Client: The target is phosphopantetheine adenylyltransferase from Bacillota: MHNKCVFAGTFDPPTAGHEKVVSVCLKMFDEVVVAVMTNGGKTPLLTVEERLSLLNKLYAGESRVKVISFGGAAVDLLERENTVFYVRGVRNTVDFEYENLDRFASKKLKKDMVTIYIPAEQEDLHISSTLVRNSVKFGKDFKGLVPAKIAEDLAAILKNK

The starting nanobody is: QVQLVESGGGLVQPGGSLRLSCVASGFTSSWITANWFRQAPGKEREFVAGVNRVLRTTYYADSVKGRFTVSRDDAKNTVYLQMNSLKPEDTGVYYCKRYDLRLSESLWGQGTQVTVSS

The two are predicted to dock like this:
Amino acid sequence: MHNKCVFAGTFDPPTAGHEKVVSVCLKMFDEVVVAVMTNGGKTPLLTVEERLSLLNKLYAGESRVKVISFGGAAVDLLERENTVFYVRGVRNTVDFEYENLDRFASKKLKKDMVTIYIPAEQEDLHISSTLVRNSVKFGKDFKGLVPAKIAEDLAAILKNK
Amino acid sequence: QVQLVESGGGLVQPGGSLRLSCVASGFTSSWITANWFRQAPGKEREFVAGVNRVLRTTYYADSVKGRFTVSRDDAKNTVYLQMNSLKPEDTGVYYCKRYDLRLSESLWGQGTQVTVSS
């Protein structure tokens, strides 16, 4: 059996927290699909192209990571990727309750789905895309919140927003 | 459908130069990255260099920085890898990989052989 998982999110922007979830997945799975889920309801900070660009640069040297974008539901993505393993990061009980409600709904549509929650490390509990976006809004340094390899690229993108 | 074809490989002496080409056909305006990988016999495929259309940057593996240069010609839908100061360690099959937004995933070429030996 090939061990493949799907780690889906908005990645707006990608954070050091996302990077750590992928690193845990790489210890457990032969391949990790990092899926930028498209959103029709809100204007994101970064375009899909910008998010994919950052992730593709971040994982250019990691052949076991596949970056994609996807416009459908999580269960459709799992079918497309021919895997049952769906990974989410959680920082607290609020994250868990939200993700678990979504899991119940998804499991009715794909009964063999296996959801894996990866808790944030204690030192990373504050890291989120929201914190990065707020740091940008208030002119604060965000580079400790994002992977070092893409921090300058993200700064350059945001300078023109 | 998009197809990638690499060319320009060959046999070259240490210290020599080669220029690889990756030509794409099909839908091409939606690409985000074009990356070069290489695979030596008995080893895993490794990243060499790339260009990001959206970020407008080029990037390189540490082992090739200062020796290799990525460039592109959008009119010909071609990405180039200029390889200078070649070493025996650069020997391998060189692959072009292109991430296409419309396909939501990457495509690979068939590869071109580069051999650096005296």

Consultant: All structures and binding effects here are computed by a model rather than measured.

Client: The first round makes Val54His and Leu55Arg in the binder's CDR2, numbering sequentially along each chain. Which way does affinity move?

Consultant: Downward, in the prediction. The model cannot place either the starting design or this variant reliably on the target, so no contacts explain the drop. The start remains the working design.

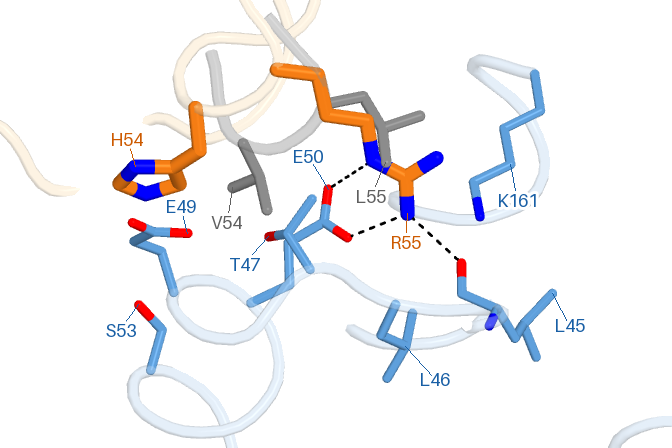
Val54His and Leu55Arg near target Glu49, Glu50 and Ser53, with the old binder laid onto the new pose; old side chains are gray, new ones orange and target residues blue. Each close-up shows one of several predicted models, with close polar atoms joined by dashes; the description keeps to bonds found in a majority of the models.

Client: Is a variant with Leu55Met and, in CDR3, Leu101Lys a stronger binder?

Consultant: No, it is predicted to be weaker. Its placement is also uncertain, so the cause is unclear, and both leucines stay.

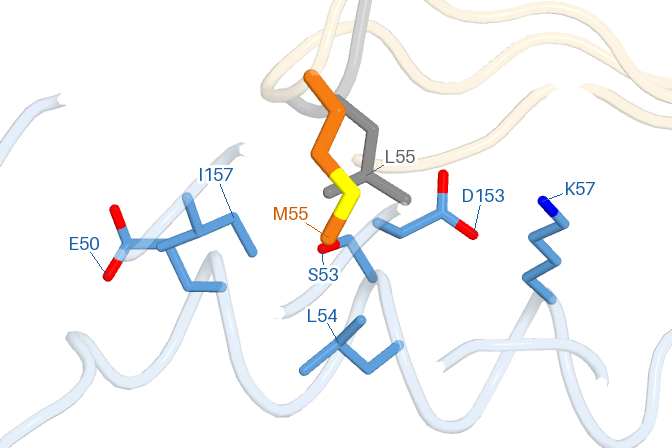
Leu55Met with target Ser53, Leu54, Lys57 and Ile157.

Client: Does Ile32Lys, in CDR1, weaken binding?

Consultant: Yes, the model says so. A branched hydrophobic side chain becomes a flexible, charged one, but neither has known partners at this stage. Ile32 stays.

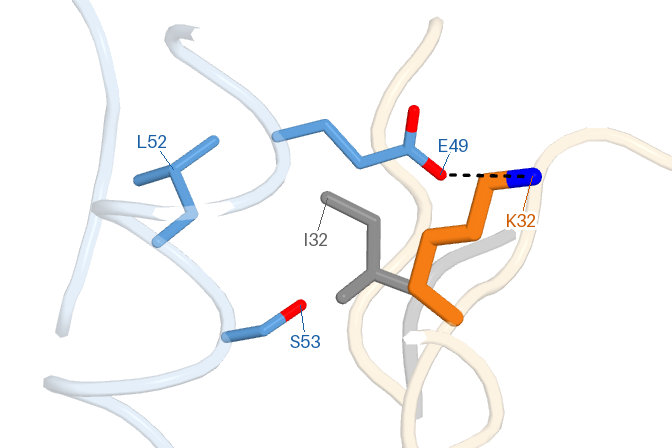
Ile32Lys with target Glu49, Leu52 and Ser53.

Client: Would Thr57His, in CDR2, hurt the binder's grip?

Consultant: Yes, it is expected to loosen it. There is still no dependable structure to show why, and the replacement is dropped.

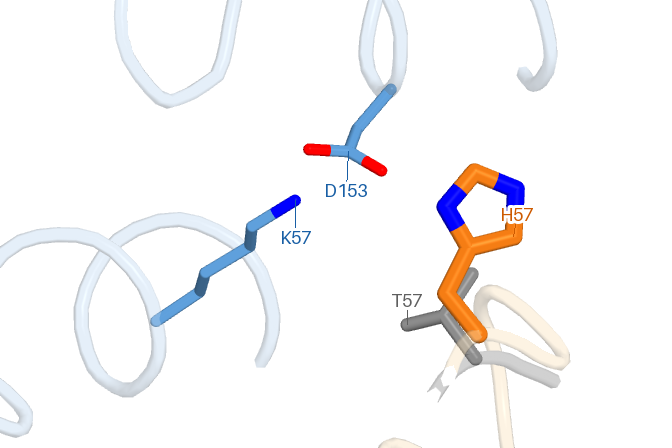
Thr57His with target Lys57 and Asp153.

Client: Do Arg53Gln in CDR2 and Leu101Ile hurt binding?

Consultant: No, predicted binding is essentially unchanged. Removing a charge and reshaping a hydrophobic side chain leave the placement unresolved, and we keep the starting design.

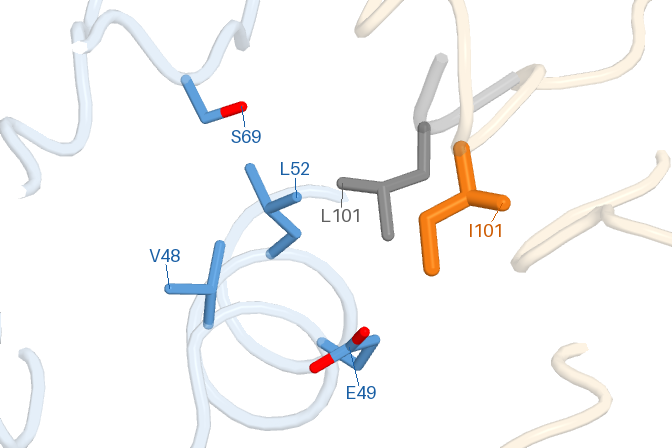
Leu101Ile with target Val48, Glu49 and Leu52.

Client: What is your verdict on Leu101His with Ser104Phe, both in CDR3?

Consultant: Unfavourable; computed binding goes down. Both add rings to the loop, but the structure is too uncertain to blame either. Neither is kept.

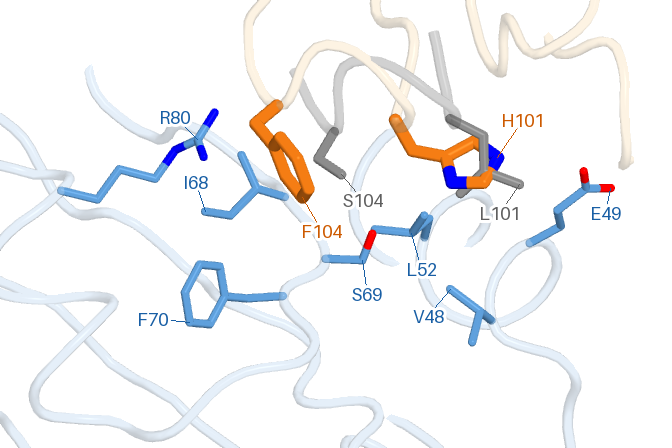
Leu101His and Ser104Phe with target Glu49, Leu52, Ile68 and Ser69.

Client: Asn52 and Thr57, in CDR2, have no established contacts. Which way does affinity move with Asn52Asp and Thr57Ser?

Consultant: Sharply upward, in the prediction, and the binder now takes a well-defined position. Its Asp52 rests against Ser53 on a target helix and hydrogen-bonds to it, while its Ser57 grazes target Lys57 and Asp153. A carboxylate accepts hydrogen bonds well, and the smaller serine may let the loop settle, though their contributions cannot be separated. This becomes the working design.

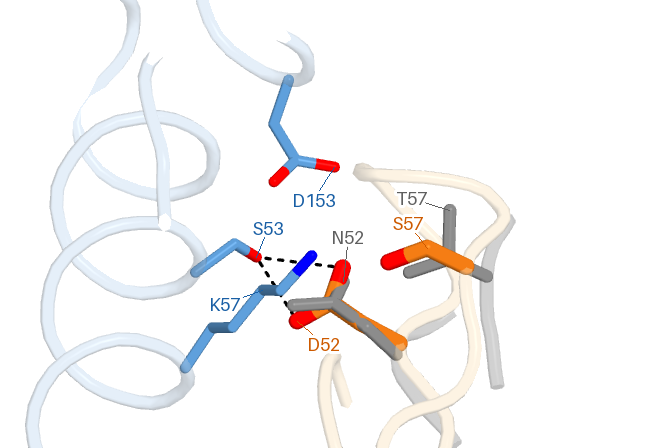
Asn52Asp and Thr57Ser with target Ser53, Lys57 and Asp153.

Client: In CDR2, Val54 lies against target Glu49, Glu50 and Ser53, and Tyr59 against target Lys57 and Ala60. Is a Val54Asn, Tyr59Glu variant stronger?

Consultant: No, it is predicted to bind about as well. Asn54 hydrogen-bonds to target Glu49 and Ser53, and Glu59 forms a salt bridge with target Lys149. The binder's Thr33 and Ser57 also gain hydrogen bonds, but its Leu55 loses target Leu54 and Ile157. Polar gains may simply offset lost packing. The working design stands.

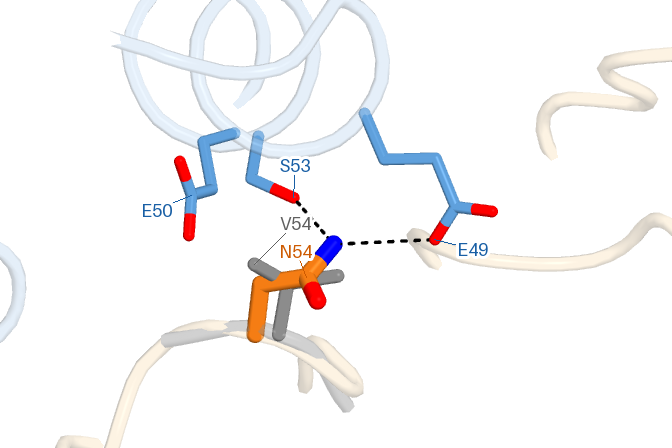
Val54Asn with target Glu49, Glu50 and Ser53.

Client: Tyr99, in CDR3, touches target Leu52 and Ile68 and hydrogen-bonds to the backbone of target Ser69. Does Tyr99Phe weaken binding?

Consultant: No, it strengthens predicted binding. The ring keeps Leu52 and Ile68 and adds target Asn56. With the hydroxyl gone, the binder's Ser104 takes up Ser69 on the target strand, through hydrogen bonds that include a backbone-to-backbone one. That closer fit seems to outweigh the losses, among them the salt bridge from binder Arg53 to target Glu49. Phe99 is carried forward.

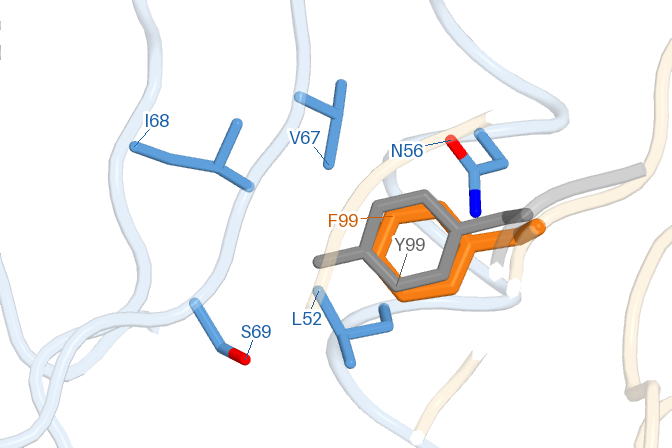
Tyr99Phe with target Leu52, Asn56, Ile68 and Ser69.

Client: Thr33, in CDR1, sits against target Asn56. Would Thr33Ser hurt the grip?

Consultant: No, binding is expected to hold steady. Serine hydrogen-bonds to Asn56, suggesting that a small hydroxyl side chain suffices and the methyl group matters little. We keep Thr33.

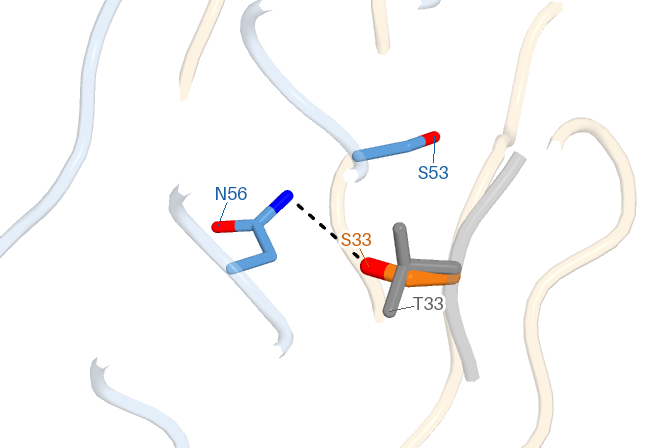
Thr33Ser with target Ser53 and Asn56.

Client: Tyr59 now leans on target Lys57. Does Tyr59Gln hurt binding?

Consultant: No, computed binding is essentially the same. Glutamine still lies along that lysine and adds a hydrogen bond to its backbone, so a ring seems optional here. Tyr59 stays.

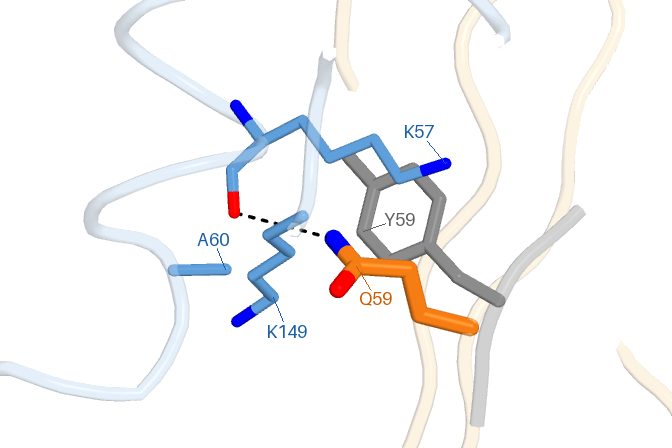
Tyr59Gln with target Lys57, Ala60 and Lys149.

Client: Trp31, in CDR1, has no lasting target contact, and Leu101 rests on target Glu49. What is your verdict on Trp31Asp with Leu101Ser?

Consultant: Favourable; predicted binding goes up. Asp31 makes no steady contact either, but Ser101 stays against Glu49 and hydrogen-bonds to it. Binder Ser57 gains a hydrogen bond to target Asp153, and Ser104 rearranges along the strand, touching target Ile68 as Phe99 leaves it. A hydroxyl plausibly suits the glutamate better than leucine does, though Asp31 could contribute indirectly. Both join the working design.

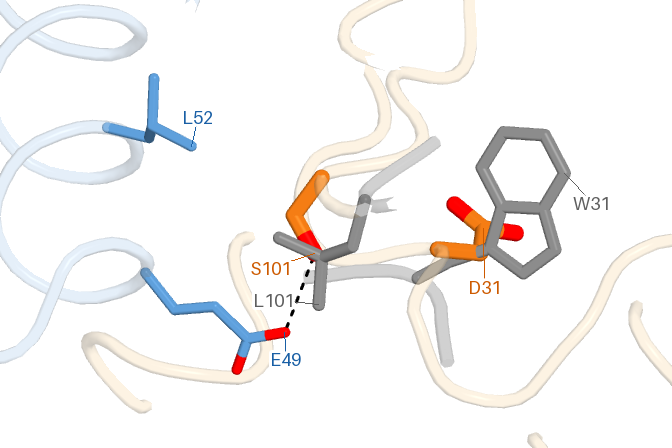
Trp31Asp and Leu101Ser with target Glu49 and Leu52.

Client: Ile32 packs against target Glu49, and Phe99 against target Leu52 and Asn56. Where does affinity go with Ile32Asn and Phe99Asn?

Consultant: Downward, by the model's estimate. Asn32 only brushes target Glu49 and Ser53, and Asn99 only brushes Asn56. Binder Ser101 loses Glu49, and Thr33 loses a hydrogen bond to Asn56. The short polar side chains probably cover the helix poorly. Neither is kept.

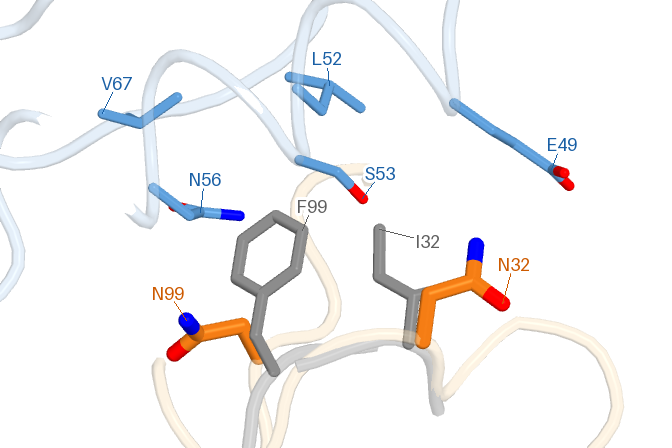
Ile32Asn and Phe99Asn with target Glu49, Leu52, Ser53 and Asn56.

Client: Phe99 has those same partners, and Ser101 hydrogen-bonds to target Glu49. Is a Phe99Gln, Ser101Leu variant stronger?

Consultant: No, it is predicted to be weaker. Gln99 hydrogen-bonds to target Asn56 and the Val67 backbone but leaves Leu52. Leu101 touches Glu49 without a hydrogen bond, and binder Ser104 loses its bonds to target Ser69. The gains, including a salt bridge from binder Glu105 to target Lys66, apparently fail to compensate. The working design is unchanged.

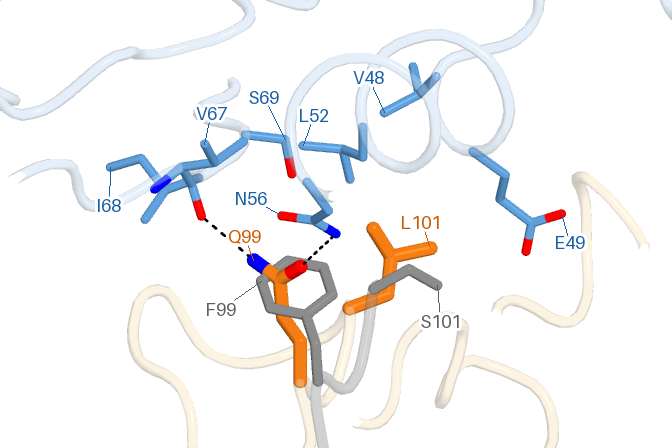
Phe99Gln and Ser101Leu with target Glu49, Leu52, Asn56 and Val67.

Client: Ser30, in CDR1, just grazes target Glu49. Does Ser30Gly weaken binding when paired with Phe99Trp, at the Leu52 and Asn56 contact?

Consultant: Yes, predicted binding falls a long way. Gly30 has no steady contact, and Trp99 keeps Leu52 but loses Asn56. Binder Val54 loses its packing on Glu49, while Ser101 and Ser57 lose their hydrogen bonds. The larger ring may shift the binder, or glycine may loosen CDR1. Both are dropped.

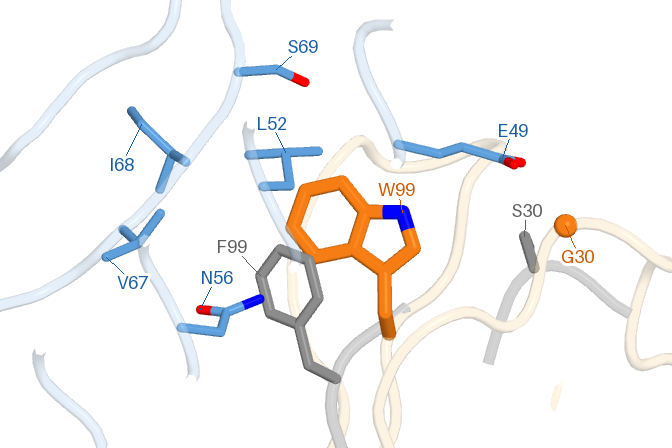
Ser30Gly and Phe99Trp with target Glu49, Leu52 and Asn56.

Client: Asn35, in CDR1, makes faint contact with target Ala60, and Ser101 has its bond to Glu49. Would Asn35Lys with Ser101Asp hurt the grip?

Consultant: Yes, the model expects it to weaken greatly. Lys35 reaches Ala60 and hydrogen-bonds to the backbone of target Asn56, but Asp101 no longer holds the target. Phe99 loses Leu52 and Asn56, and Ser57 its bond to Asp153. Repulsion between Asp101 and Glu49 is a likely cause, although the long lysine may also disturb the fit. Neither is adopted.

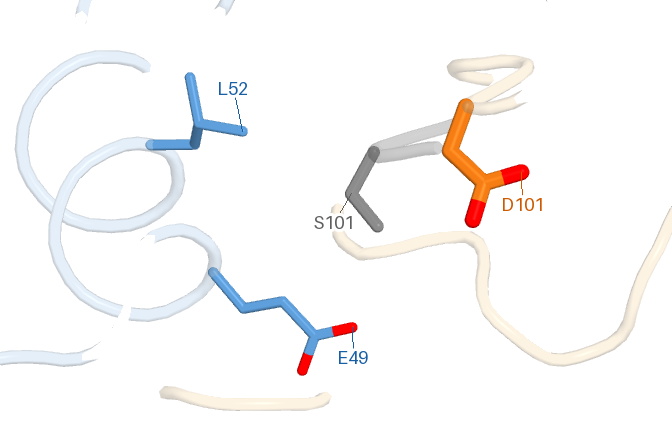
Ser101Asp with target Glu49 and Leu52.

Client: The binder's Ser57 hydrogen-bonds to target Asp153, and Phe99 covers Leu52 and Asn56. Do Ser57Lys and Phe99Gln hurt binding?

Consultant: Yes, the predicted loss is large. The new lysine forms a salt bridge with Asp153 but comes close to the target's own positive Lys57. Gln99 touches Leu52 without Asn56, binder Leu55 loses target Leu54, and Ser104 trades its hold on Ile68 and the Ser69 backbone for a bond to target Arg80. Charge repulsion and loss of the ring may both contribute. The working design stands.

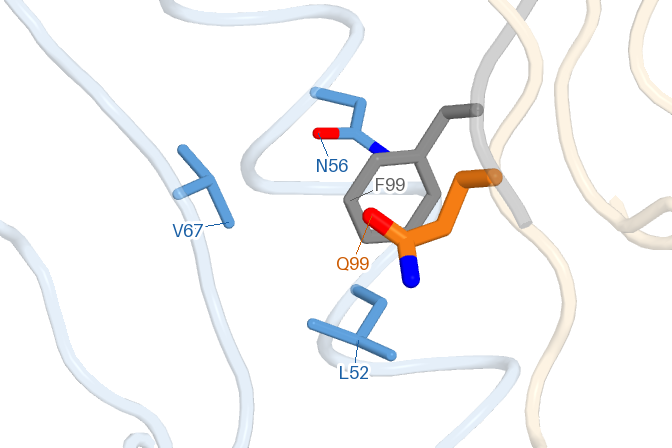
Phe99Gln with target Leu52, Asn56 and Val67.

Client: Which design comes out best overall?

Consultant: The one carrying Trp31Asp, Asn52Asp, Thr57Ser, Tyr99Phe and Leu101Ser. It is predicted to bind far better than the start, with a confidently modelled interface: QVQLVESGGGLVQPGGSLRLSCVASGFTSSDITANWFRQAPGKEREFVAGVDRVLRSTYYADSVKGRFTVSRDDAKNTVYLQMNSLKPEDTGVYYCKRFDSRLSESLWGQGTQVTVSS

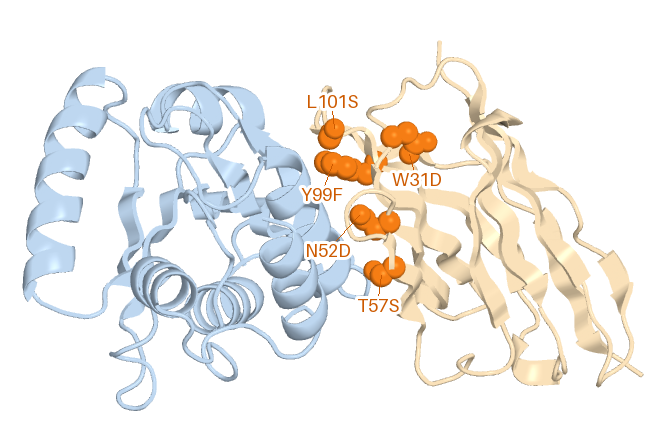
The whole final complex, with the target pale blue, the binder pale orange and side chains that differ from the start as orange spheres.

Client: What does this target want from a binder?

Consultant: The predictions favor covering its helical surface from Glu49 to Lys57, while also reaching Asp153 and the strand at Ile68 and Ser69.

Small polar side chains supply the hydrogen bonds: binder Asp52 to target Ser53, Ser57 to Asp153, Ser101 to Glu49, Ser104 to Ser69, and threonine or serine at position 33 to Asn56. The Asp52 and Ser57 pair brings the large predicted gain.

Hydrophobic side chains supply the packing. Phenylalanine is the best tested choice at binder position 99, over target Leu52 and Asn56. Binder Ile32 and Val54 lie against Glu49, Leu55 bridges the helix and Asp153, and framework Phe47 rests on the target's Ala60 and Gly61 loop. Position 59 appears tolerant, accepting glutamine in place of tyrosine.

The predictions argue against a negative charge at binder position 101, histidine or lysine at 57, lysine or asparagine at 32, and amide side chains or tryptophan at 99. Most of these come from paired replacements, so individual blame is uncertain. Extra hydrogen bonds or salt bridges are no sure gain in predicted affinity when existing packing is lost to make them.